# Edits to a nanobody designed against Ureaplasma acyl carrier protein

Target, acyl carrier protein from Ureaplasma: MDVRQTISKIAQQKKINLNQLVNEEANLKTLGIDSLAAMDLIVDIEDALNVRLSDEELVSIQTLGDLIKTFEKHV

Starting nanobody, numbered sequentially along the chain: QVQLVESGGGVVQAGGSLRLSCAASGSGYHIVEMAWYRQAPGNVRRLVAAIEVIFGDINYEDSVRGRFTISRDNAENTVSLQMNSLKPEDTAIYYCNVPAIRRKKKETYTSWGQGTQVTVSS

All structures and binding outcomes described here are computed predictions rather than measurements.

## V32M/E52D/V53Y/R103Y

The V32M/E52D/V53Y/R103Y edits spare predicted affinity for the target, and the parent sequence, meaning the best design so far, stays unchanged. In CDR1, M32 keeps target L36 but loses M39. In CDR2, D52 hydrogen-bonds to target S35 and Y53 reaches target D55. In CDR3, Y103 gives up a salt bridge to target E46 but removes a positive charge beside target R52. These gains and losses may cancel.

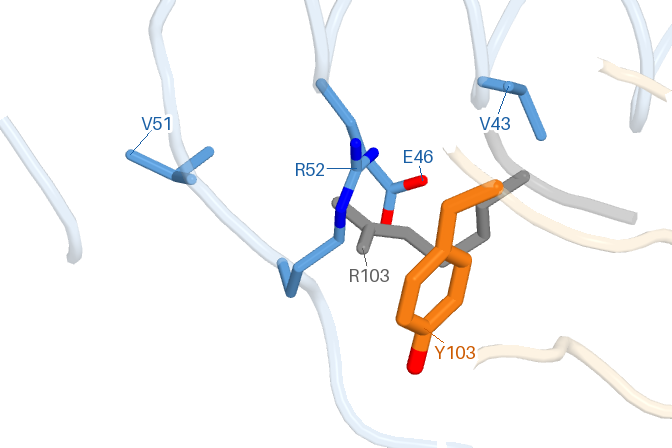
Binder edit R103Y, with the old side chain in gray, the new one in orange, and target V43, E46, V51 and R52 in blue. In every panel, a dashed line is a polar contact in that particular model; some don't hold up in repeat predictions, and the text doesn't count them.

## I31M/I54P

Once I31M/I54P is introduced, the nanobody is predicted to bind neither more tightly nor more weakly, and the edits are dropped. CDR1 position 31 only grazes the target with either side chain. In CDR2, proline preserves the contact with target M39 and the backbone hydrogen bond to target Q62 while adding S35 and A38. Elsewhere, contacts with target L36 and V43 are lost, possibly offsetting that gain.

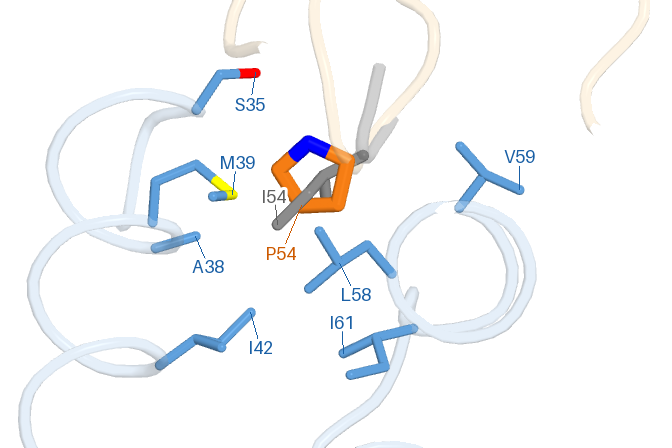
I54P near target S35, A38, M39 and L58.

## K104R

With K104R in place, the mutant matches the parent sequence in predicted binding and is not retained. Neither side chain at this CDR3 position engages the target consistently, which may explain the tie. Nearby, binder K106 loses both its salt bridge to target D40 and its proximity to the like-charged target K14.

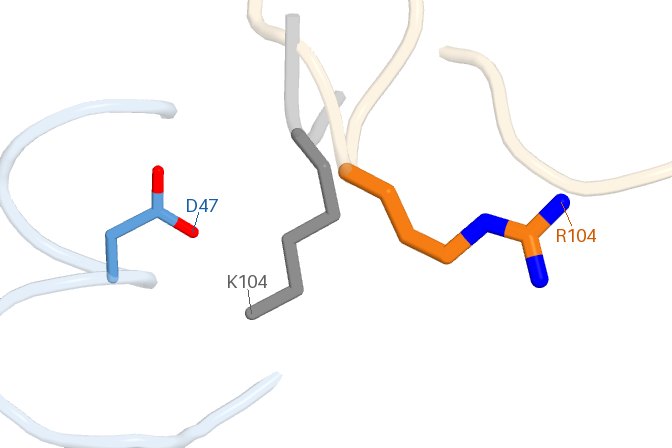
K104R near target D47.

## G28I/I31Y

The G28I/I31Y mutant is predicted to bind about as strongly as the parent sequence, which stands. Both CDR1 edits add bulk without building interface: I28 makes no lasting contact, and Y31 only brushes target M39, as isoleucine does. Binder I54 shifts from target M39 and Q62 to S35.

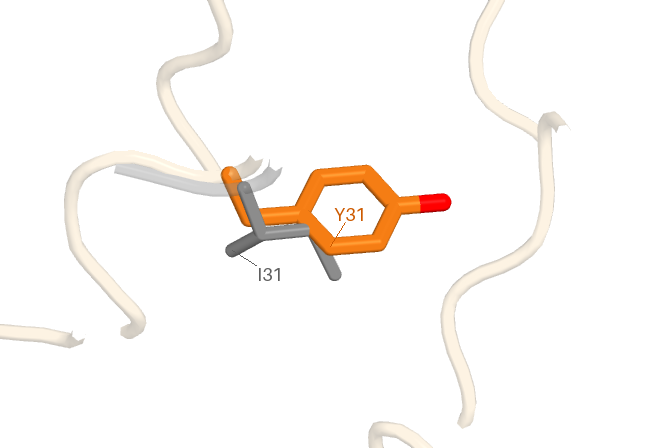
I31Y, with no target residue close enough to draw.

## E52H

E52H, placed in the parent sequence, seems inconsequential for predicted binding and is not kept. Histidine at this CDR2 position rests against target S35, which glutamate only skims. Binder V53 and F55 gain contacts while V32 and I54 lose some, suggesting a rearrangement with no net benefit.

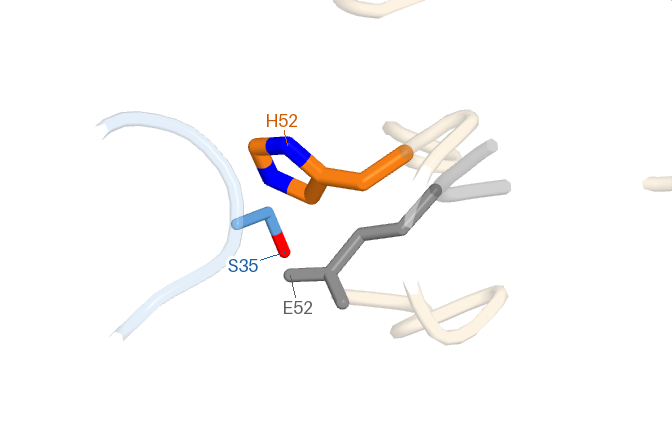
E52H beside target S35.

## F55W/G56Q

The F55W/G56Q edits boost predicted affinity and enter the parent sequence. Like phenylalanine, W55 in CDR2 lies against target L28, K29, D34, S35 and A38, but its indole NH also donates a hydrogen bond to the backbone of target I33. Q56 replaces a glycine that has no stable contact, touching target V59 and hydrogen-bonding to its backbone. Both new side chains thus supply donors to the target's main chain, and either could account for the gain.

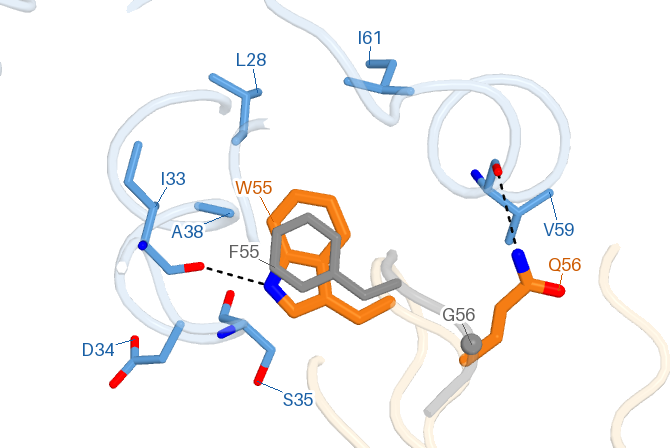
F55W/G56Q with target L28, I33, D34, S35, A38 and V59.

## I31V/E52L/I101V/R103D

Once I31V/E52L/I101V/R103D is introduced, the nanobody becomes a far weaker predicted binder, and the mutant is discarded. V31 remains peripheral, and L52 draws back from target S35. In CDR3, the shorter V101 keeps target V43 but loses M39 and D40. D103 forms a salt bridge with target R52 but now faces the like charge of target E46. Lost packing and this repulsion are plausible causes, though neither is isolated.

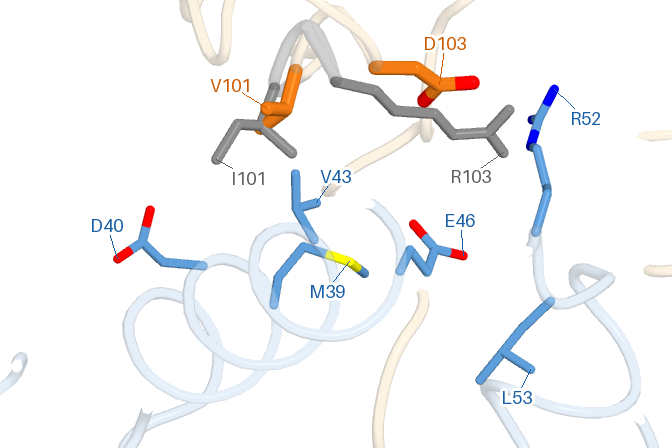
R103D and I101V with target M39, D40, V43, E46 and R52.

## E52M/I54V

With E52M/I54V in place, the mutant underperforms the parent sequence in predicted binding and is set aside. M52 still touches target S35 but lacks glutamate's polar end, and the smaller V54 trades target S35 and A38 for M39. Binder W55 switches its hydrogen bond from the backbone of target I33 to that of I61, suggesting a less favorable seating of CDR2.

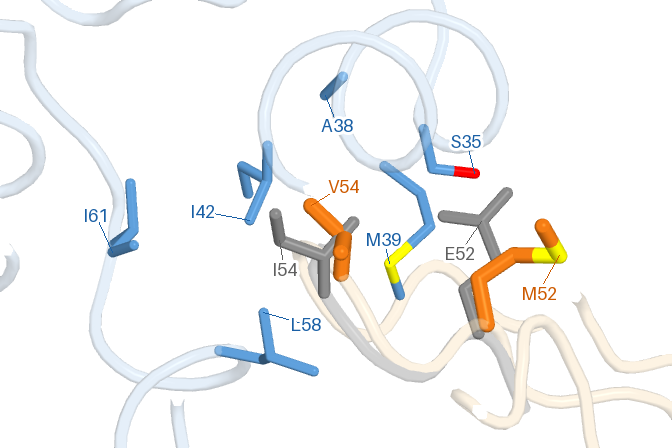
I54V and E52M with target S35, A38, M39 and I61.

## V53L/W55S/K104F/K106H

The V53L/W55S/K104F/K106H mutant is predicted to bind far more weakly than the parent sequence and is rejected. Serine at position 55 retains only a faint contact with target S35, abandoning the rest of tryptophan's patch. H106 replaces salt bridges to target D40 and D44 with a hydrogen bond to D44. L53 moves from target M39 to L58 and V59, and F104 meets target D47. Losing the indole is the likeliest cause, although the edits cannot be separated.

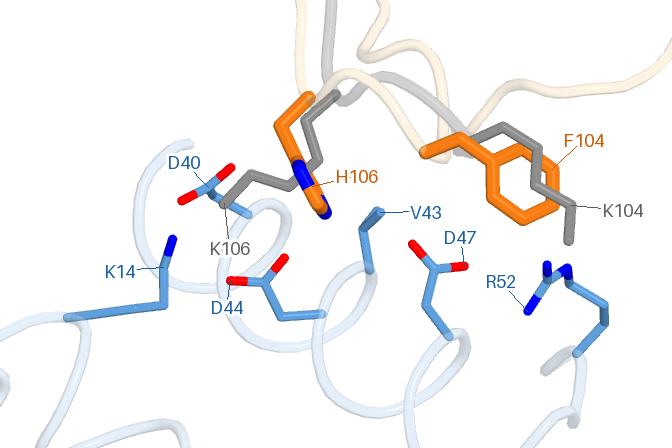
K106H and K104F with target D40, V43, D44 and D47.

## D57Y

D57Y appears unfavorable to predicted binding, so the parent sequence keeps aspartate. Binder D57, in CDR2, forms a salt bridge with target K29. Tyrosine leans against that lysine, but the contact apparently cannot replace the charge pairing.

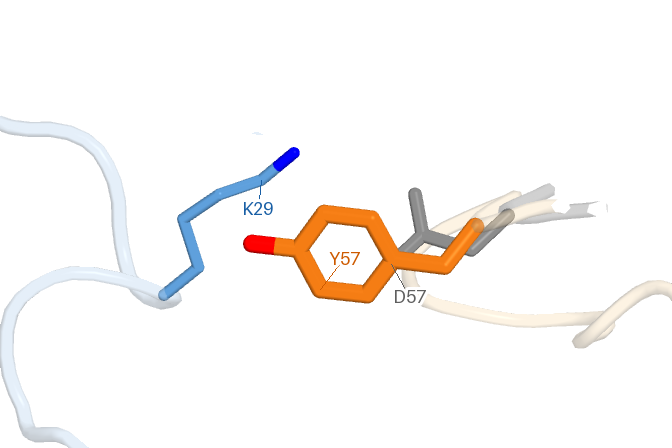
D57Y beside target K29.

## D57L

The D57L edit compromises predicted affinity and is dropped. Leucine resembles aspartate in shape but carries no charge and scarcely reaches target K29, again pointing to the value of the salt bridge.

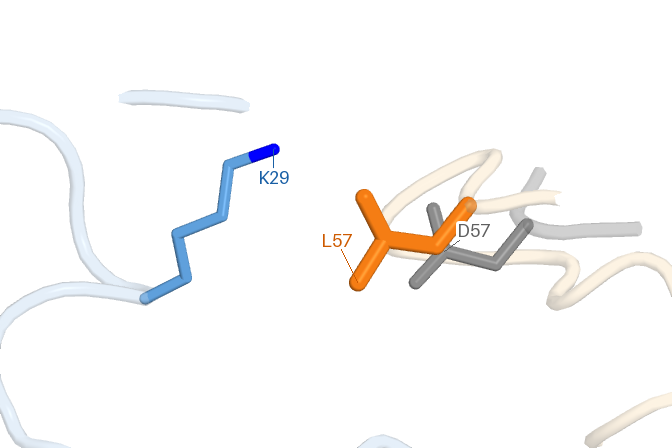
D57L beside target K29.

## D57R/I101F

Once D57R/I101F is introduced, the nanobody is predicted to be a weaker binder, and neither edit is kept. R57 replaces the acidic partner of target K29 with a positive side chain that hardly touches it. F101 adds target L36 to isoleucine's contacts. Since the other replacements of D57 lose ground alone, the broken salt bridge could explain the result, leaving the effect of F101 unresolved.

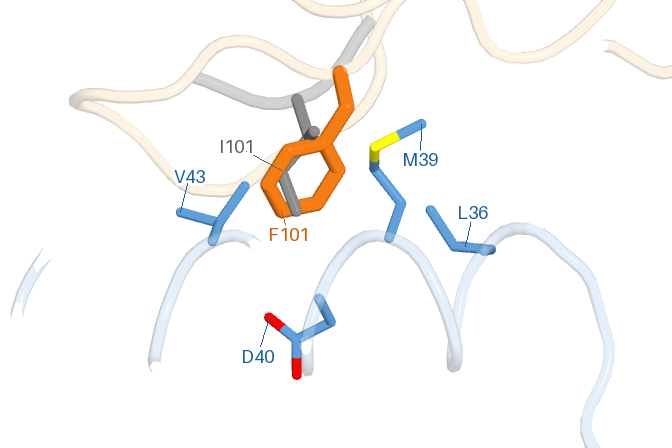
I101F with target L36, M39, D40 and V43.

## V53R

With V53R in place, the mutant falls short of the parent sequence in modelled binding and is not retained. Valine sits against target M39, whereas arginine contacts target V59 and forms no salt bridge. An unpaired charge beside a nonpolar surface may cost more than is gained from new hydrogen bonds by binder V32 and R103.

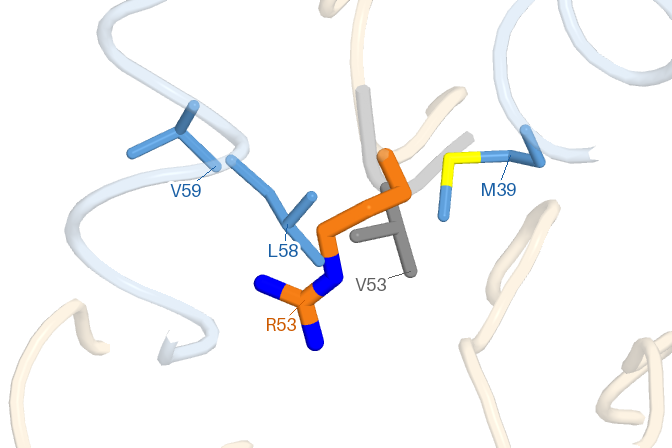
V53R with target M39, L58 and V59.

## R103H

The R103H mutant is predicted to bind more strongly than the parent sequence and replaces it. Arginine pairs with target E46 but brings its charge close to target R52. Histidine, largely uncharged at neutral pH, hydrogen-bonds to E46 and nestles against target V43 and R52, while binder I101 gains target L36. A neutral polar ring probably suits this mixed-charge site because it can engage one residue without repelling the other. Neutrality may not suffice, since the mutant containing Y103, which lacks that hydrogen bond, only ties.

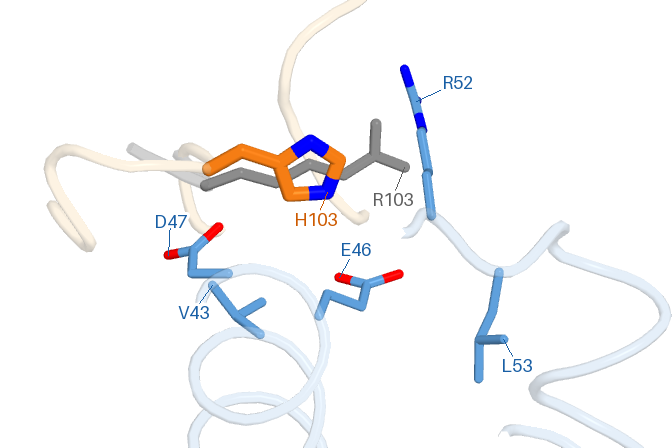
R103H with target V43, E46, D47 and R52.

## K106N

K106N seems favorable to predicted binding and is carried forward. In the current parent sequence, this CDR3 lysine engages only target D44, through contact and a salt bridge. Asparagine hydrogen-bonds to both target D40 and D44, a helical turn apart. Its short amide may fit between these carboxylates better than a long, flexible lysine.

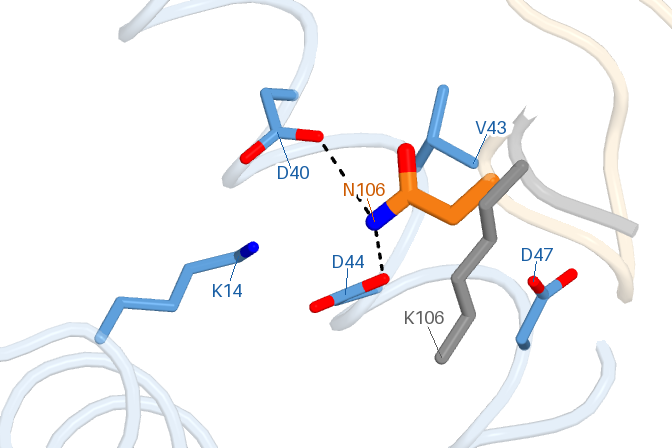
K106N with target K14, D40, V43 and D44.

## V32A/Q56K/I101V/N106K

The V32A/Q56K/I101V/N106K edits compromise predicted affinity and are discarded. A32 keeps target L36 and M39, K56 keeps target V59, and both add hydrogen bonds. However, V101 loses target L36, and K106 gives up asparagine's bonds to target D40 and D44 for a glancing contact with D44. The CDR3 losses plausibly outweigh the gains in the other loops.

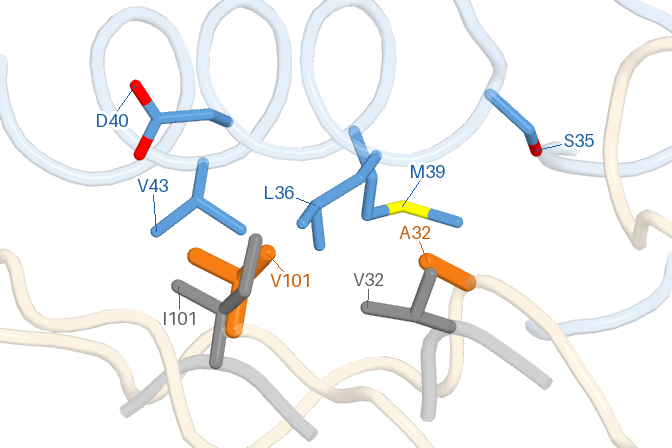
I101V and V32A with target S35, L36, M39, D40 and V43.

## H30R/K104R/K105T/Y109T

Once H30R/K104R/K105T/Y109T is introduced, the nanobody becomes a tighter predicted binder and the new parent sequence. In CDR1, R30 preserves histidine's contacts with target M39, V43 and L58. It also turns the hydrogen bond with target E46 into a salt bridge, pairs with target D55 and hydrogen-bonds to the backbone of target L53. Arginine's long stem and charged tip appear well matched to a nonpolar patch bordered by acids.

R104 keeps a backbone hydrogen bond to target D47, and its side chain adds a salt bridge to D47 and hydrogen bonds to that residue's backbone and to target N50. CDR3 positions 105 and 109 remain off the interface. The arginines are the likely contributors, but neither is isolated here, and K104R alone makes no predicted difference in the starting sequence.

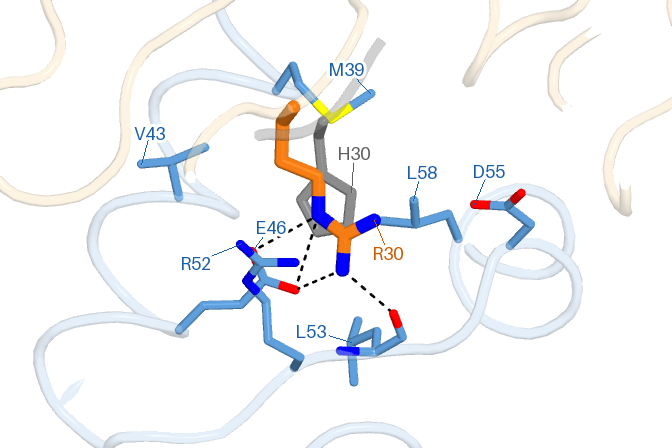
H30R with target M39, V43, E46, L53, D55 and L58.

## I54P/R104S

With I54P/R104S in place, the mutant falls far below the parent sequence in predicted binding and is rejected. S104 retains only its backbone hydrogen bond to target D47, losing arginine's side-chain network. P54 exchanges target A38 for L58, and the hydrogen bond from binder W55 moves from target I33 to I61. Because an earlier mutant tolerates I54P, R104S is the stronger suspect, although that background differs.

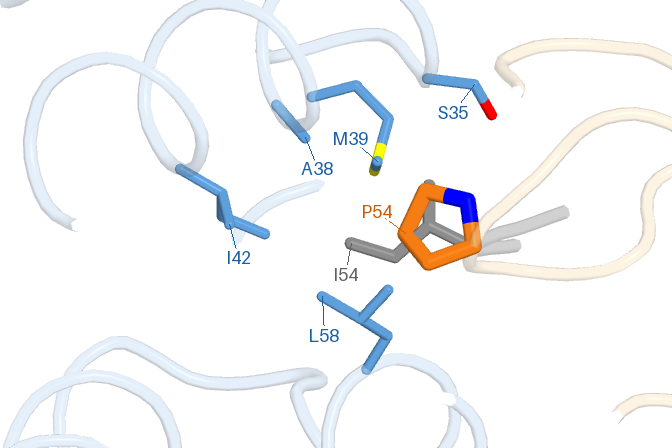
I54P with target S35, A38, M39 and L58.

## Y29F/I31F/H103W/R104L

The Y29F/I31F/H103W/R104L mutant is predicted to bind far more weakly than the parent sequence, which stands. CDR1 positions 29 and 31 make little or no contact before or after. W103 still hydrogen-bonds to target E46 but loses the bond to target R52 and the contact with target D47 that histidine makes in this background. L104 touches D47 and keeps its backbone hydrogen bond, yet cannot pair with the charge or bond to target N50. These polar losses in CDR3 probably explain the drop.

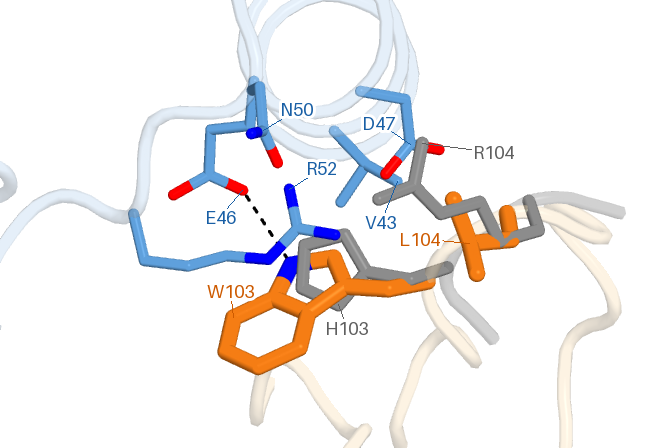
H103W and R104L with target E46, D47, N50 and R52.

## Final design and target preferences

The best design carries H30R/F55W/G56Q/R103H/K104R/K105T/K106N/Y109T. It is predicted to bind far better than the starting nanobody, with a confidently modelled interface.

Final sequence: QVQLVESGGGVVQAGGSLRLSCAASGSGYRIVEMAWYRQAPGNVRRLVAAIEVIWQDINYEDSVRGRFTISRDNAENTVSLQMNSLKPEDTAIYYCNVPAIRHRTNETTTSWGQGTQVTVSS

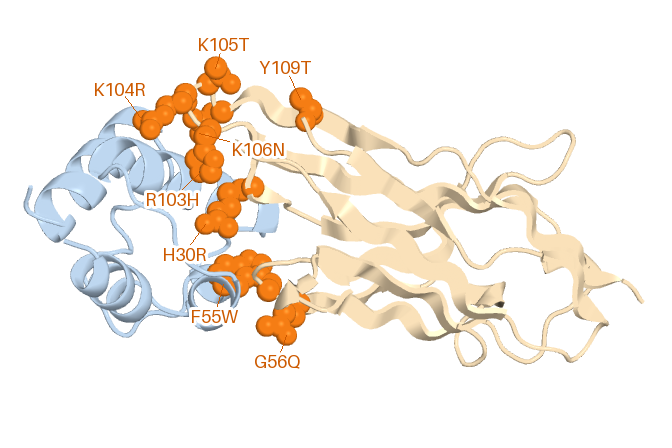
The whole final complex, with the target in pale blue, the binder in pale orange and side chains that differ from the start as orange spheres.

The predictions favor a nonpolar center surrounded by matched polar groups. Binder V32, V53, I54 and I101 gather around target M39 and its helical neighbors. Alongside them, the large ring of binder W55 covers target L28, K29, D34, S35 and A38 and bonds to the backbone of I33, while binder Q56 meets target V59.

Around this center, single edits support an acid at binder position 57 for target K29, histidine at 103 between target E46 and R52, and a short amide at 106 for target D40 and D44. Combined edits support arginine at 30 for target E46 and D55, and at 104 for target D47 and N50. Binder positions 28, 29, 31, 105 and 109 offer little direct contact.

The predictions disfavor removing the acid at binder position 57 or placing arginine at 53. With less certainty, because these edits occur in combination, they also disfavor serine at 55, valine at 54 or 101, nonpolar residues at 52, aspartate or tryptophan at 103, and replacing arginine at 104 with an uncharged side chain.